# Reworking a nanobody against a bacterial ABM domain-containing protein

The starting nanobody lay across a helical face of its target, a bacterial ABM domain-containing protein, using both its loops and its framework.

Target: MLVVNRFRVPLEEGETFRAELETAHVALAACVGYVDGEIGRNVDEPGLWVLTTRWENVGSYRRALSSYDVKLRAVMVLSRAIEEPSAYEPAGPGTTLNIESTRSLG

Starting nanobody: QLQLVESGGGLVQAGGSLRLSCTASGSPFAMGWFRQGPGKEREFVAYINVIDGSTYYADSVKGRFTISRDNAKNTLYLQMNSLKSEDTAVYYCAARDDDRPYRPVWGKGTRVTVSS

In silico complex, binder last:
Amino acid sequence: MLVVNRFRVPLEEGETFRAELETAHVALAACVGYVDGEIGRNVDEPGLWVLTTRWENVGSYRRALSSYDVKLRAVMVLSRAIEEPSAYEPAGPGTTLNIESTRSLG
Amino acid sequence: QLQLVESGGGLVQAGGSLRLSCTASGSPFAMGWFRQGPGKEREFVAYINVIDGSTYYADSVKGRFTISRDNAKNTLYLQMNSLKSEDTAVYYCAARDDDRPYRPVWGKGTRVTVSS
């Protein structure tokens, strides 16, 4: 599954935020079921940041968010994300669409 | 189900103080304050990790605002000192628990107005 978190951060806080987001990413990357991820900054709006991560399945991502190390090191940064749905099932060619109705995402 | 109720907002003169409260109805592991000023996007103010008590502040409020929590009452506080007109906003409580791992739960907000 794909997770996309976007952040609006004042330009003067960018280096501090970069370090905090890297710490959060390291904690997520240590979890079972993590595949890969990347931190980016928008090329037109340098206050707009993104963390993308890929996970084997929804269960592995949910367990990561509930783990001690992620709650301690990552969740506070992730809570600064723009309020929007962040978790996506794979939908490229040859995938099965498993989500059939609107759901409340935690 | 995690629910948040804020209180303590009001009108205060510049240089004054105000304390906001947020009572949670569940077991959050992280709580924080955000604010939205007129014509602005919601911005981070302060956060507390309930697990280890560590606190985090936006640069604009460091040294003036203090976040704290009363674990027995499941209540989050924001002590706001040396208030400025720029602090005028609706202040929102936010919290996370294990039942909603993807996004925080938000309160309805409490209005703070700082007059000169």

Every structure and binding outcome here was computed, and none was measured. Numbering runs sequentially along each chain, without an antibody scheme.

Binder F29, Y47, N49 and I51 covered the target stretch from Y68 to S79. In CDR3, P101 and Y102 rested against target L65, while binder R42, R103 and W106 converged on target E83.

## Step 1: Y102→W, P104→K

Binder Y102 lay against target Y61, L65, L105 and G106, and P104 grazed target S79. For this binder, the pair helped predicted binding, and the variant became the current lead.

W102 settled among target V58, Y61, R62 and A87. K104 hydrogen-bonded to the target's S79 backbone and formed a salt bridge with its E83. The broader ring, the new charge or both may have contributed.

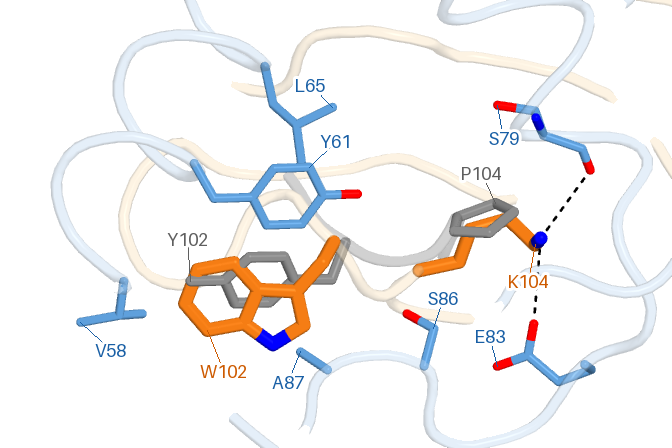
Y102→W and P104→K near target Y61, S79 and E83, with old side chains gray, new ones orange and target residues blue. In every panel, a dashed line is a polar contact in that particular model; the text follows the consensus of the predictions, so the two can differ.

## Step 2: F29→D, K104→R

Binder F29 leaned on target K71, while K104 held target S79 and E83. The computed verdict was inconsequential, so the lead stood.

D29 paired with target K71, and R104 also reached the target's A81 backbone. Hydrogen bonds lost elsewhere may have offset these gains.

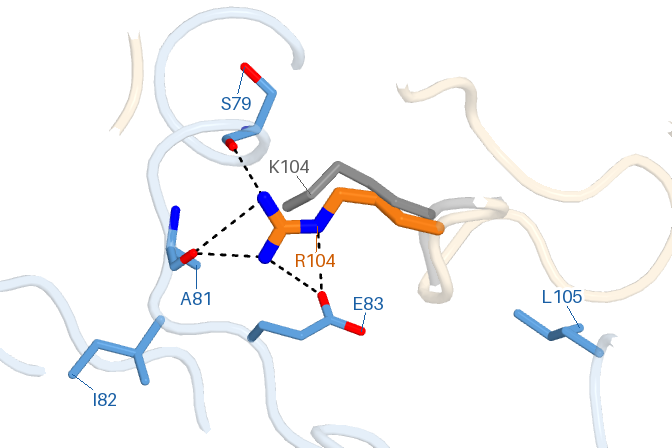
K104→R beside target S79, A81 and E83.

## Step 3: I51→P, R96→Y, W102→F, R103→I

Binder I51 touched target Y68, K71 and L72, R96 bonded to target S79, W102 covered the target's Y61 patch, and R103 held target L105. Following these substitutions, predicted binding was sharply reduced, and they were dropped.

No reliable pose emerged. Proline may have distorted CDR2, but no substitution was tested alone.

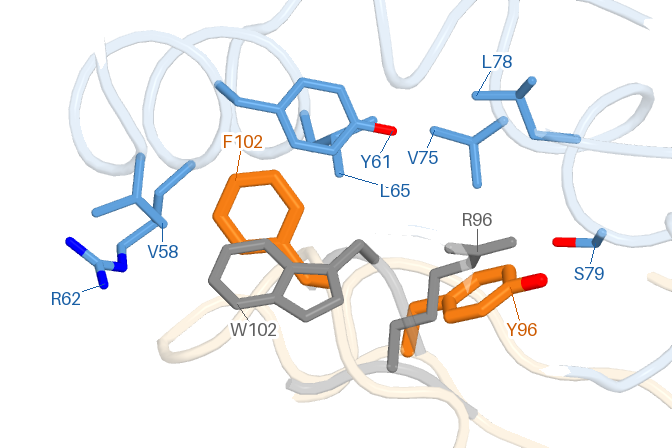
W102→F and R96→Y overlaid on the lead's pose, near target Y61 and S79.

## Step 4: F29→Y, Y56→L, D98→W, P101→K

Binder F29, Y56 and D98 met target K71, M76 and S66 respectively, and P101 rested on target R62 and L65. Modelled binding afterwards was much weaker, leaving the lead in place.

The variant's placement was uncertain. Lysine beside target R62 could have introduced repulsion.

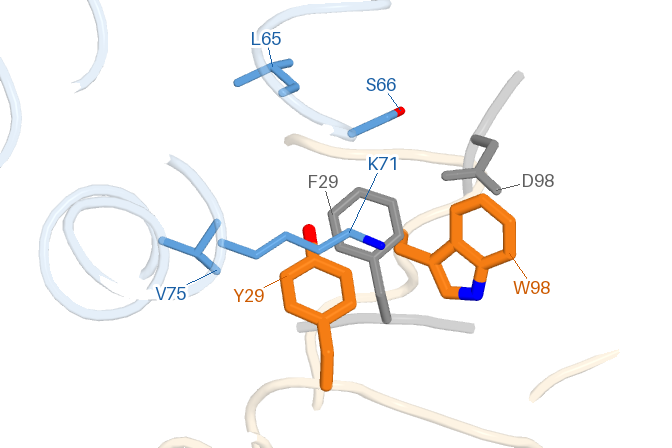
F29→Y and D98→W near target S66 and K71.

## Step 5: A30→S, Y56→R, D98→L, R100→Y

Binder A30 grazed target V75, Y56 touched target M76, and D98 and R100 bonded to target S66 and S104 respectively. Per the model, the set probably impaired recognition severely, and it was discarded.

Without a dependable pose, the loss of those hydrogen bonds was only a possible cause.

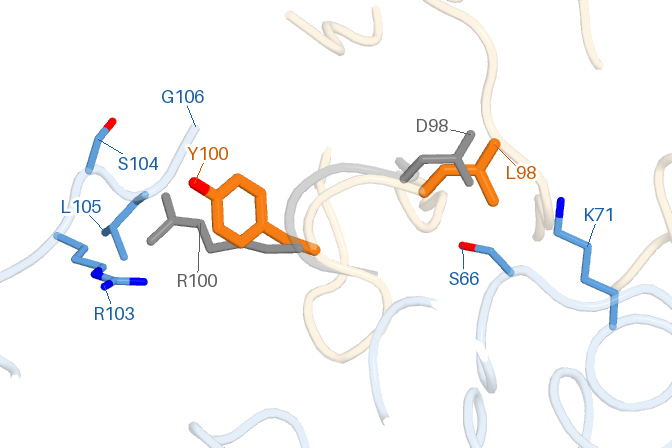
R100→Y and D98→L overlaid on the lead's pose, near target S66 and S104.

## Step 6: W102→Y, K104→F

Binder W102 occupied the target's Y61 patch, and K104 engaged target S79 and E83. Carrying these substitutions, the binder was expected to attach far less firmly, so the lead remained.

No convincing complex formed in the model. Phenylalanine offers neither lysine's charge nor its hydrogen bonds, though the smaller ring at 102 may also have mattered.

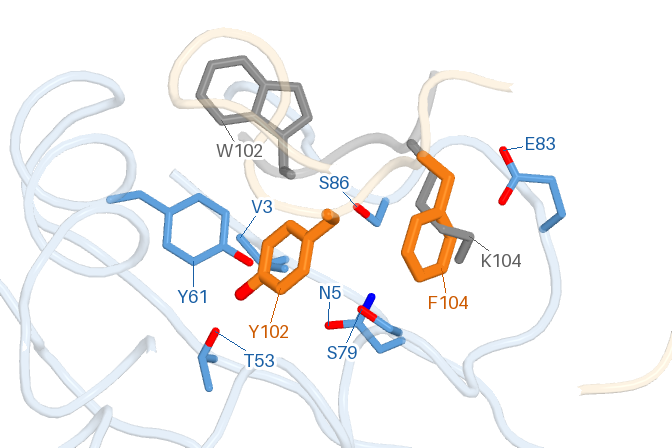
W102→Y and K104→F overlaid on the lead's pose, near target Y61, S79 and E83.

## Step 7: R100→Y, W102→Y, R103→I, K104→V

The four original binder residues bonded to the target backbone at S104, S86, L105 and S79 respectively. For this binder, replacing them greatly hindered predicted binding, and none was kept.

Y100 had no stable partner, Y102 touched only target R62, and I103 and, faintly, V104 met target G106. Losing the hydrogen bonds probably outweighed this sparse packing.

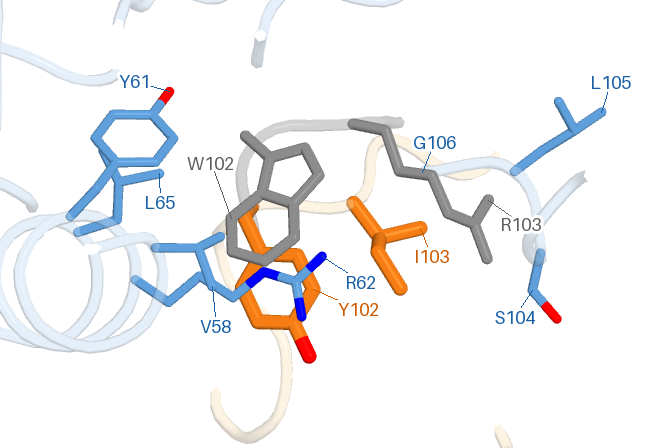
W102→Y and R103→I near target R62, L105 and G106.

## Step 8: Y47→N, I48→H, R96→Q, K104→R

Binder Y47 lay on target M76, I48 had no consistent contact, R96 bonded to target S79, and K104 held target S79 and E83. The computed verdict was beneficial, making this the current lead.

N47 hydrogen-bonded to target S79 and the M76 backbone. R104 reached the target backbone at S79, A81 and I82 while keeping the salt bridge. H48 and Q96 made only glancing contacts. Since K104→R had brought no net gain in step 2, N47 was a plausible contributor, though it was not isolated.

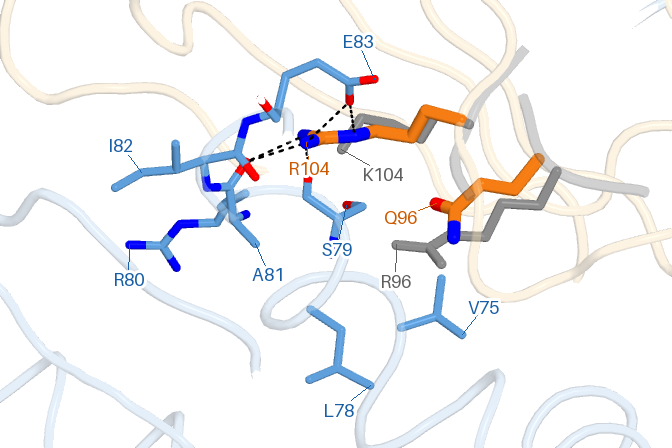
K104→R and R96→Q near target S79, A81, I82 and E83.

## Step 9: I51→L, Q96→Y, R100→E, R103→K

Binder I51 touched target Y68, K71 and L72, Q96 grazed target V75 and S79, R100 sat near the target's R103, and binder R103 touched target L105. Following the changes, predicted binding was essentially unaltered, and the lead stayed.

L51 and K103 packed much like their predecessors, Y96 met target S79, and E100 found no lasting partner. Relieved repulsion may have balanced packing lost at target V58 and R62.

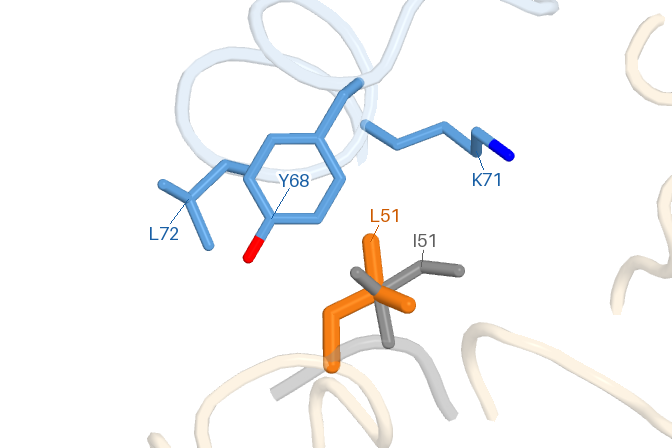
I51→L beside target Y68, K71 and L72.

## Step 10: N47→W, H48→F, S54→L, R103→I

Binder N47 bonded to target M76 and S79, H48 and S54 brushed target M76, and R103 touched target L105. Modelled binding afterwards was far weaker, and the set was dropped.

The pose was unresolved. Tryptophan may have crowded the site where asparagine had hydrogen-bonded.

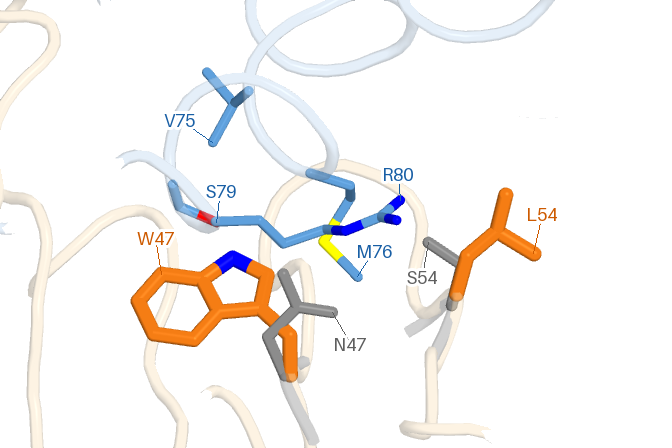
N47→W and S54→L overlaid on the lead's pose, near target M76 and S79.

## Step 11: N49→F, R104→F

Binder N49 bonded to the target's K71 backbone and touched its M76, while R104 gripped the target's S79–E83 segment. Per the model, the pair probably impaired recognition badly, so the lead stood.

No trustworthy pose resulted. Neither phenyl ring could replace the side-chain hydrogen bonds, a likely cost.

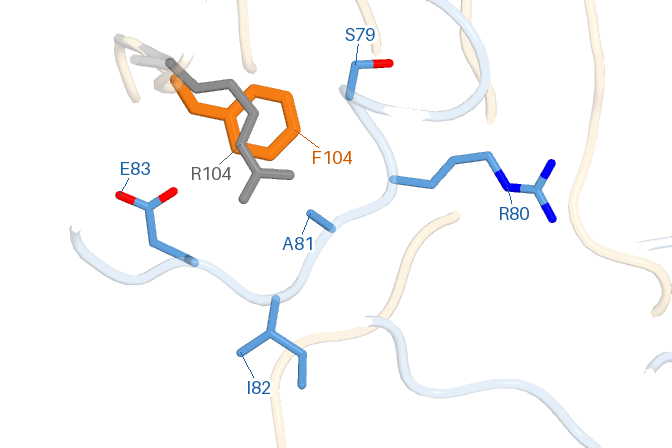
R104→F overlaid on the lead's pose, beside target S79 through E83.

## Step 12: N49→Y, R104→M

Binder N49 again started on target K71 and M76, and R104 on target S79–E83. Carrying this pair, the binder was predicted to attach much less firmly, and neither was kept.

Its position was again uncertain. Methionine is long but uncharged, suggesting that reach was insufficient, although tyrosine's bulk could also have been responsible.

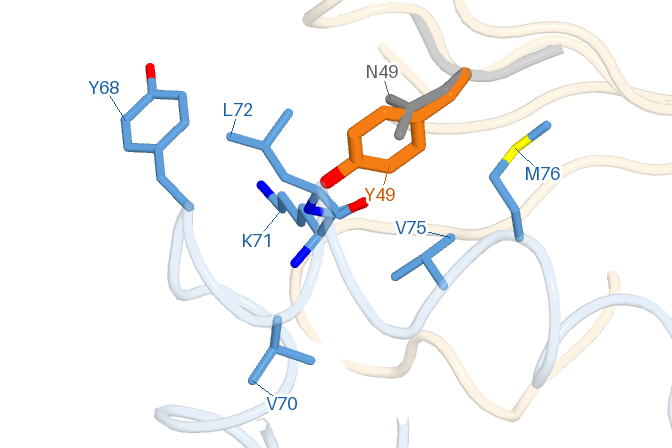
N49→Y overlaid on the lead's pose, near target K71, L72 and M76.

## Step 13: T55→V, R104→K

Binder T55 skimmed target M76, and R104 held the target backbone and E83. For this binder, the pair was predicted to be binding-neutral, leaving the lead unchanged.

V55 stayed peripheral. K104 lost the salt bridge but still bonded to the target backbone at S79 and A81, suggesting that a cationic donor facing those carbonyls did much of the work.

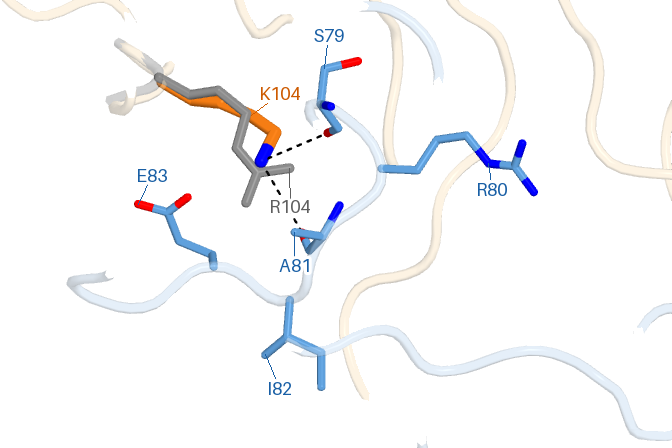
R104→K beside target S79, A81 and E83.

## Step 14: H48→I, R104→V

Binder H48 grazed target M76, while R104 engaged target S79, A81, I82 and E83. The computed verdict was strongly detrimental, and the lead remained.

I48 made the same marginal contact, whereas V104 merely brushed target S79. That pointed to the lost polar interactions at 104, without excluding an effect from 48.

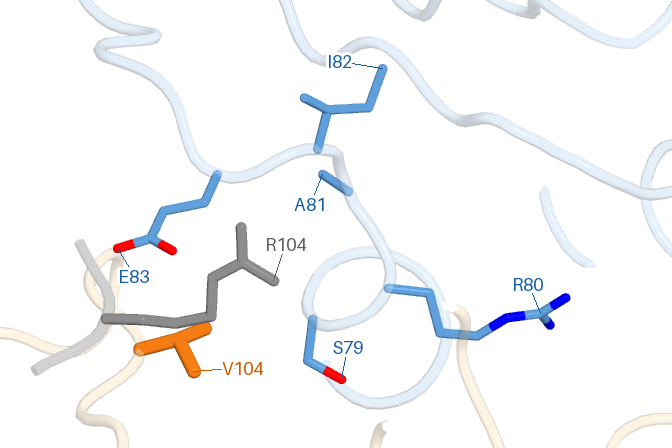
R104→V beside target S79, A81 and E83.

## Step 15: F29→D, I51→L

Binder F29 rested on target K71 and V75, and I51 on target Y68, K71 and L72. Following these substitutions, predicted binding was enhanced, and the variant became the current lead.

D29 formed a salt bridge with target K71 as binder D98 lost its own, and L51 kept isoleucine's partners. Aspartate at 29 may have been better placed for that lysine. Both substitutions had appeared in neutral combinations, however, and the contacts did not fully explain the difference.

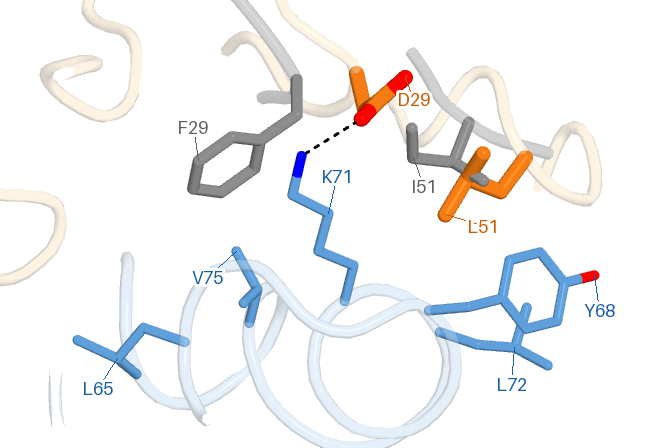
I51→L and F29→D near target Y68, K71 and L72.

## Step 16: R100→S, P101→A

Binder R100 lay against target R103 and bonded to the target's S104 backbone, while P101 touched target R62 and L65. Modelled binding afterwards was much weaker, so both were dropped.

S100 made no lasting contact, and A101 scarcely reached proline's partners. Lost packing and a looser loop probably outweighed any relief from charge repulsion.

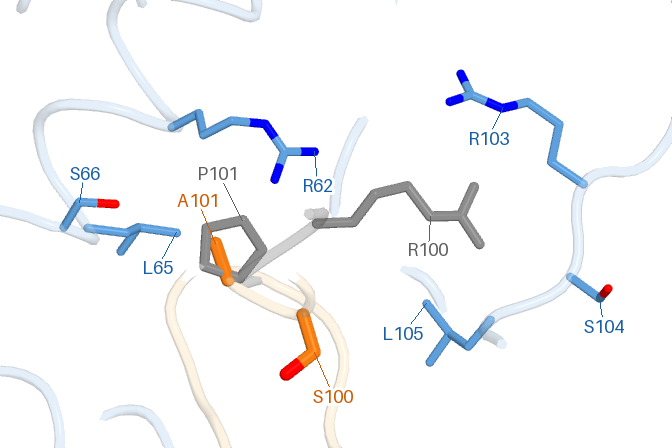
P101→A and R100→S near target R62, L65 and S104.

## What this target wants from a binder

The best design came from step 15 and included the changes carried from steps 1 and 8. Its predicted binding was far better than the start's, with a confidently modelled interface.

Final nanobody: QLQLVESGGGLVQAGGSLRLSCTASGSPDAMGWFRQGPGKEREFVANHNVLDGSTYYADSVKGRFTISRDNAKNTLYLQMNSLKSEDTAVYYCAAQDDDRPWRRVWGKGTRVTVSS

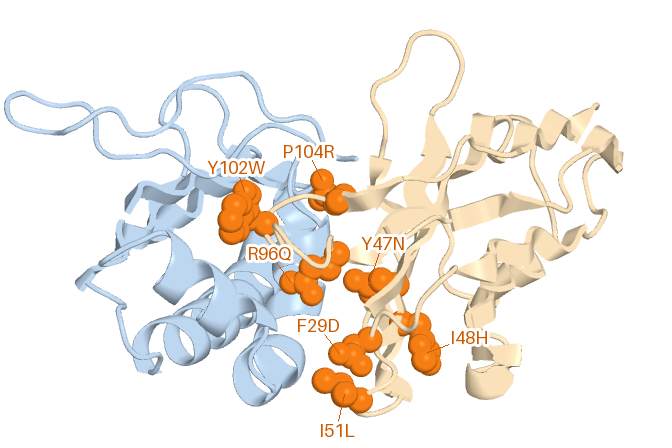
The final complex, with the target pale blue, the binder pale orange and side chains changed from the start as orange spheres.

The predictions most clearly favored arginine or lysine at binder 104, facing the target's S79 backbone and E83. They also favored binder W102 and P101 on the target's V58–L65 patch, small hydrogen-bonding asparagines at binder 47 and 49 along the target's K71–S79 stretch, and leucine or isoleucine at binder 51 near target Y68. Binder D29 suited target K71 in the final context.

They disfavored combinations that put hydrophobic residues at binder 104, placed bulky rings at 49 or tryptophan at 47, or trimmed 100 and 101 together. Because substitutions always came in groups, each positional preference remained an inference.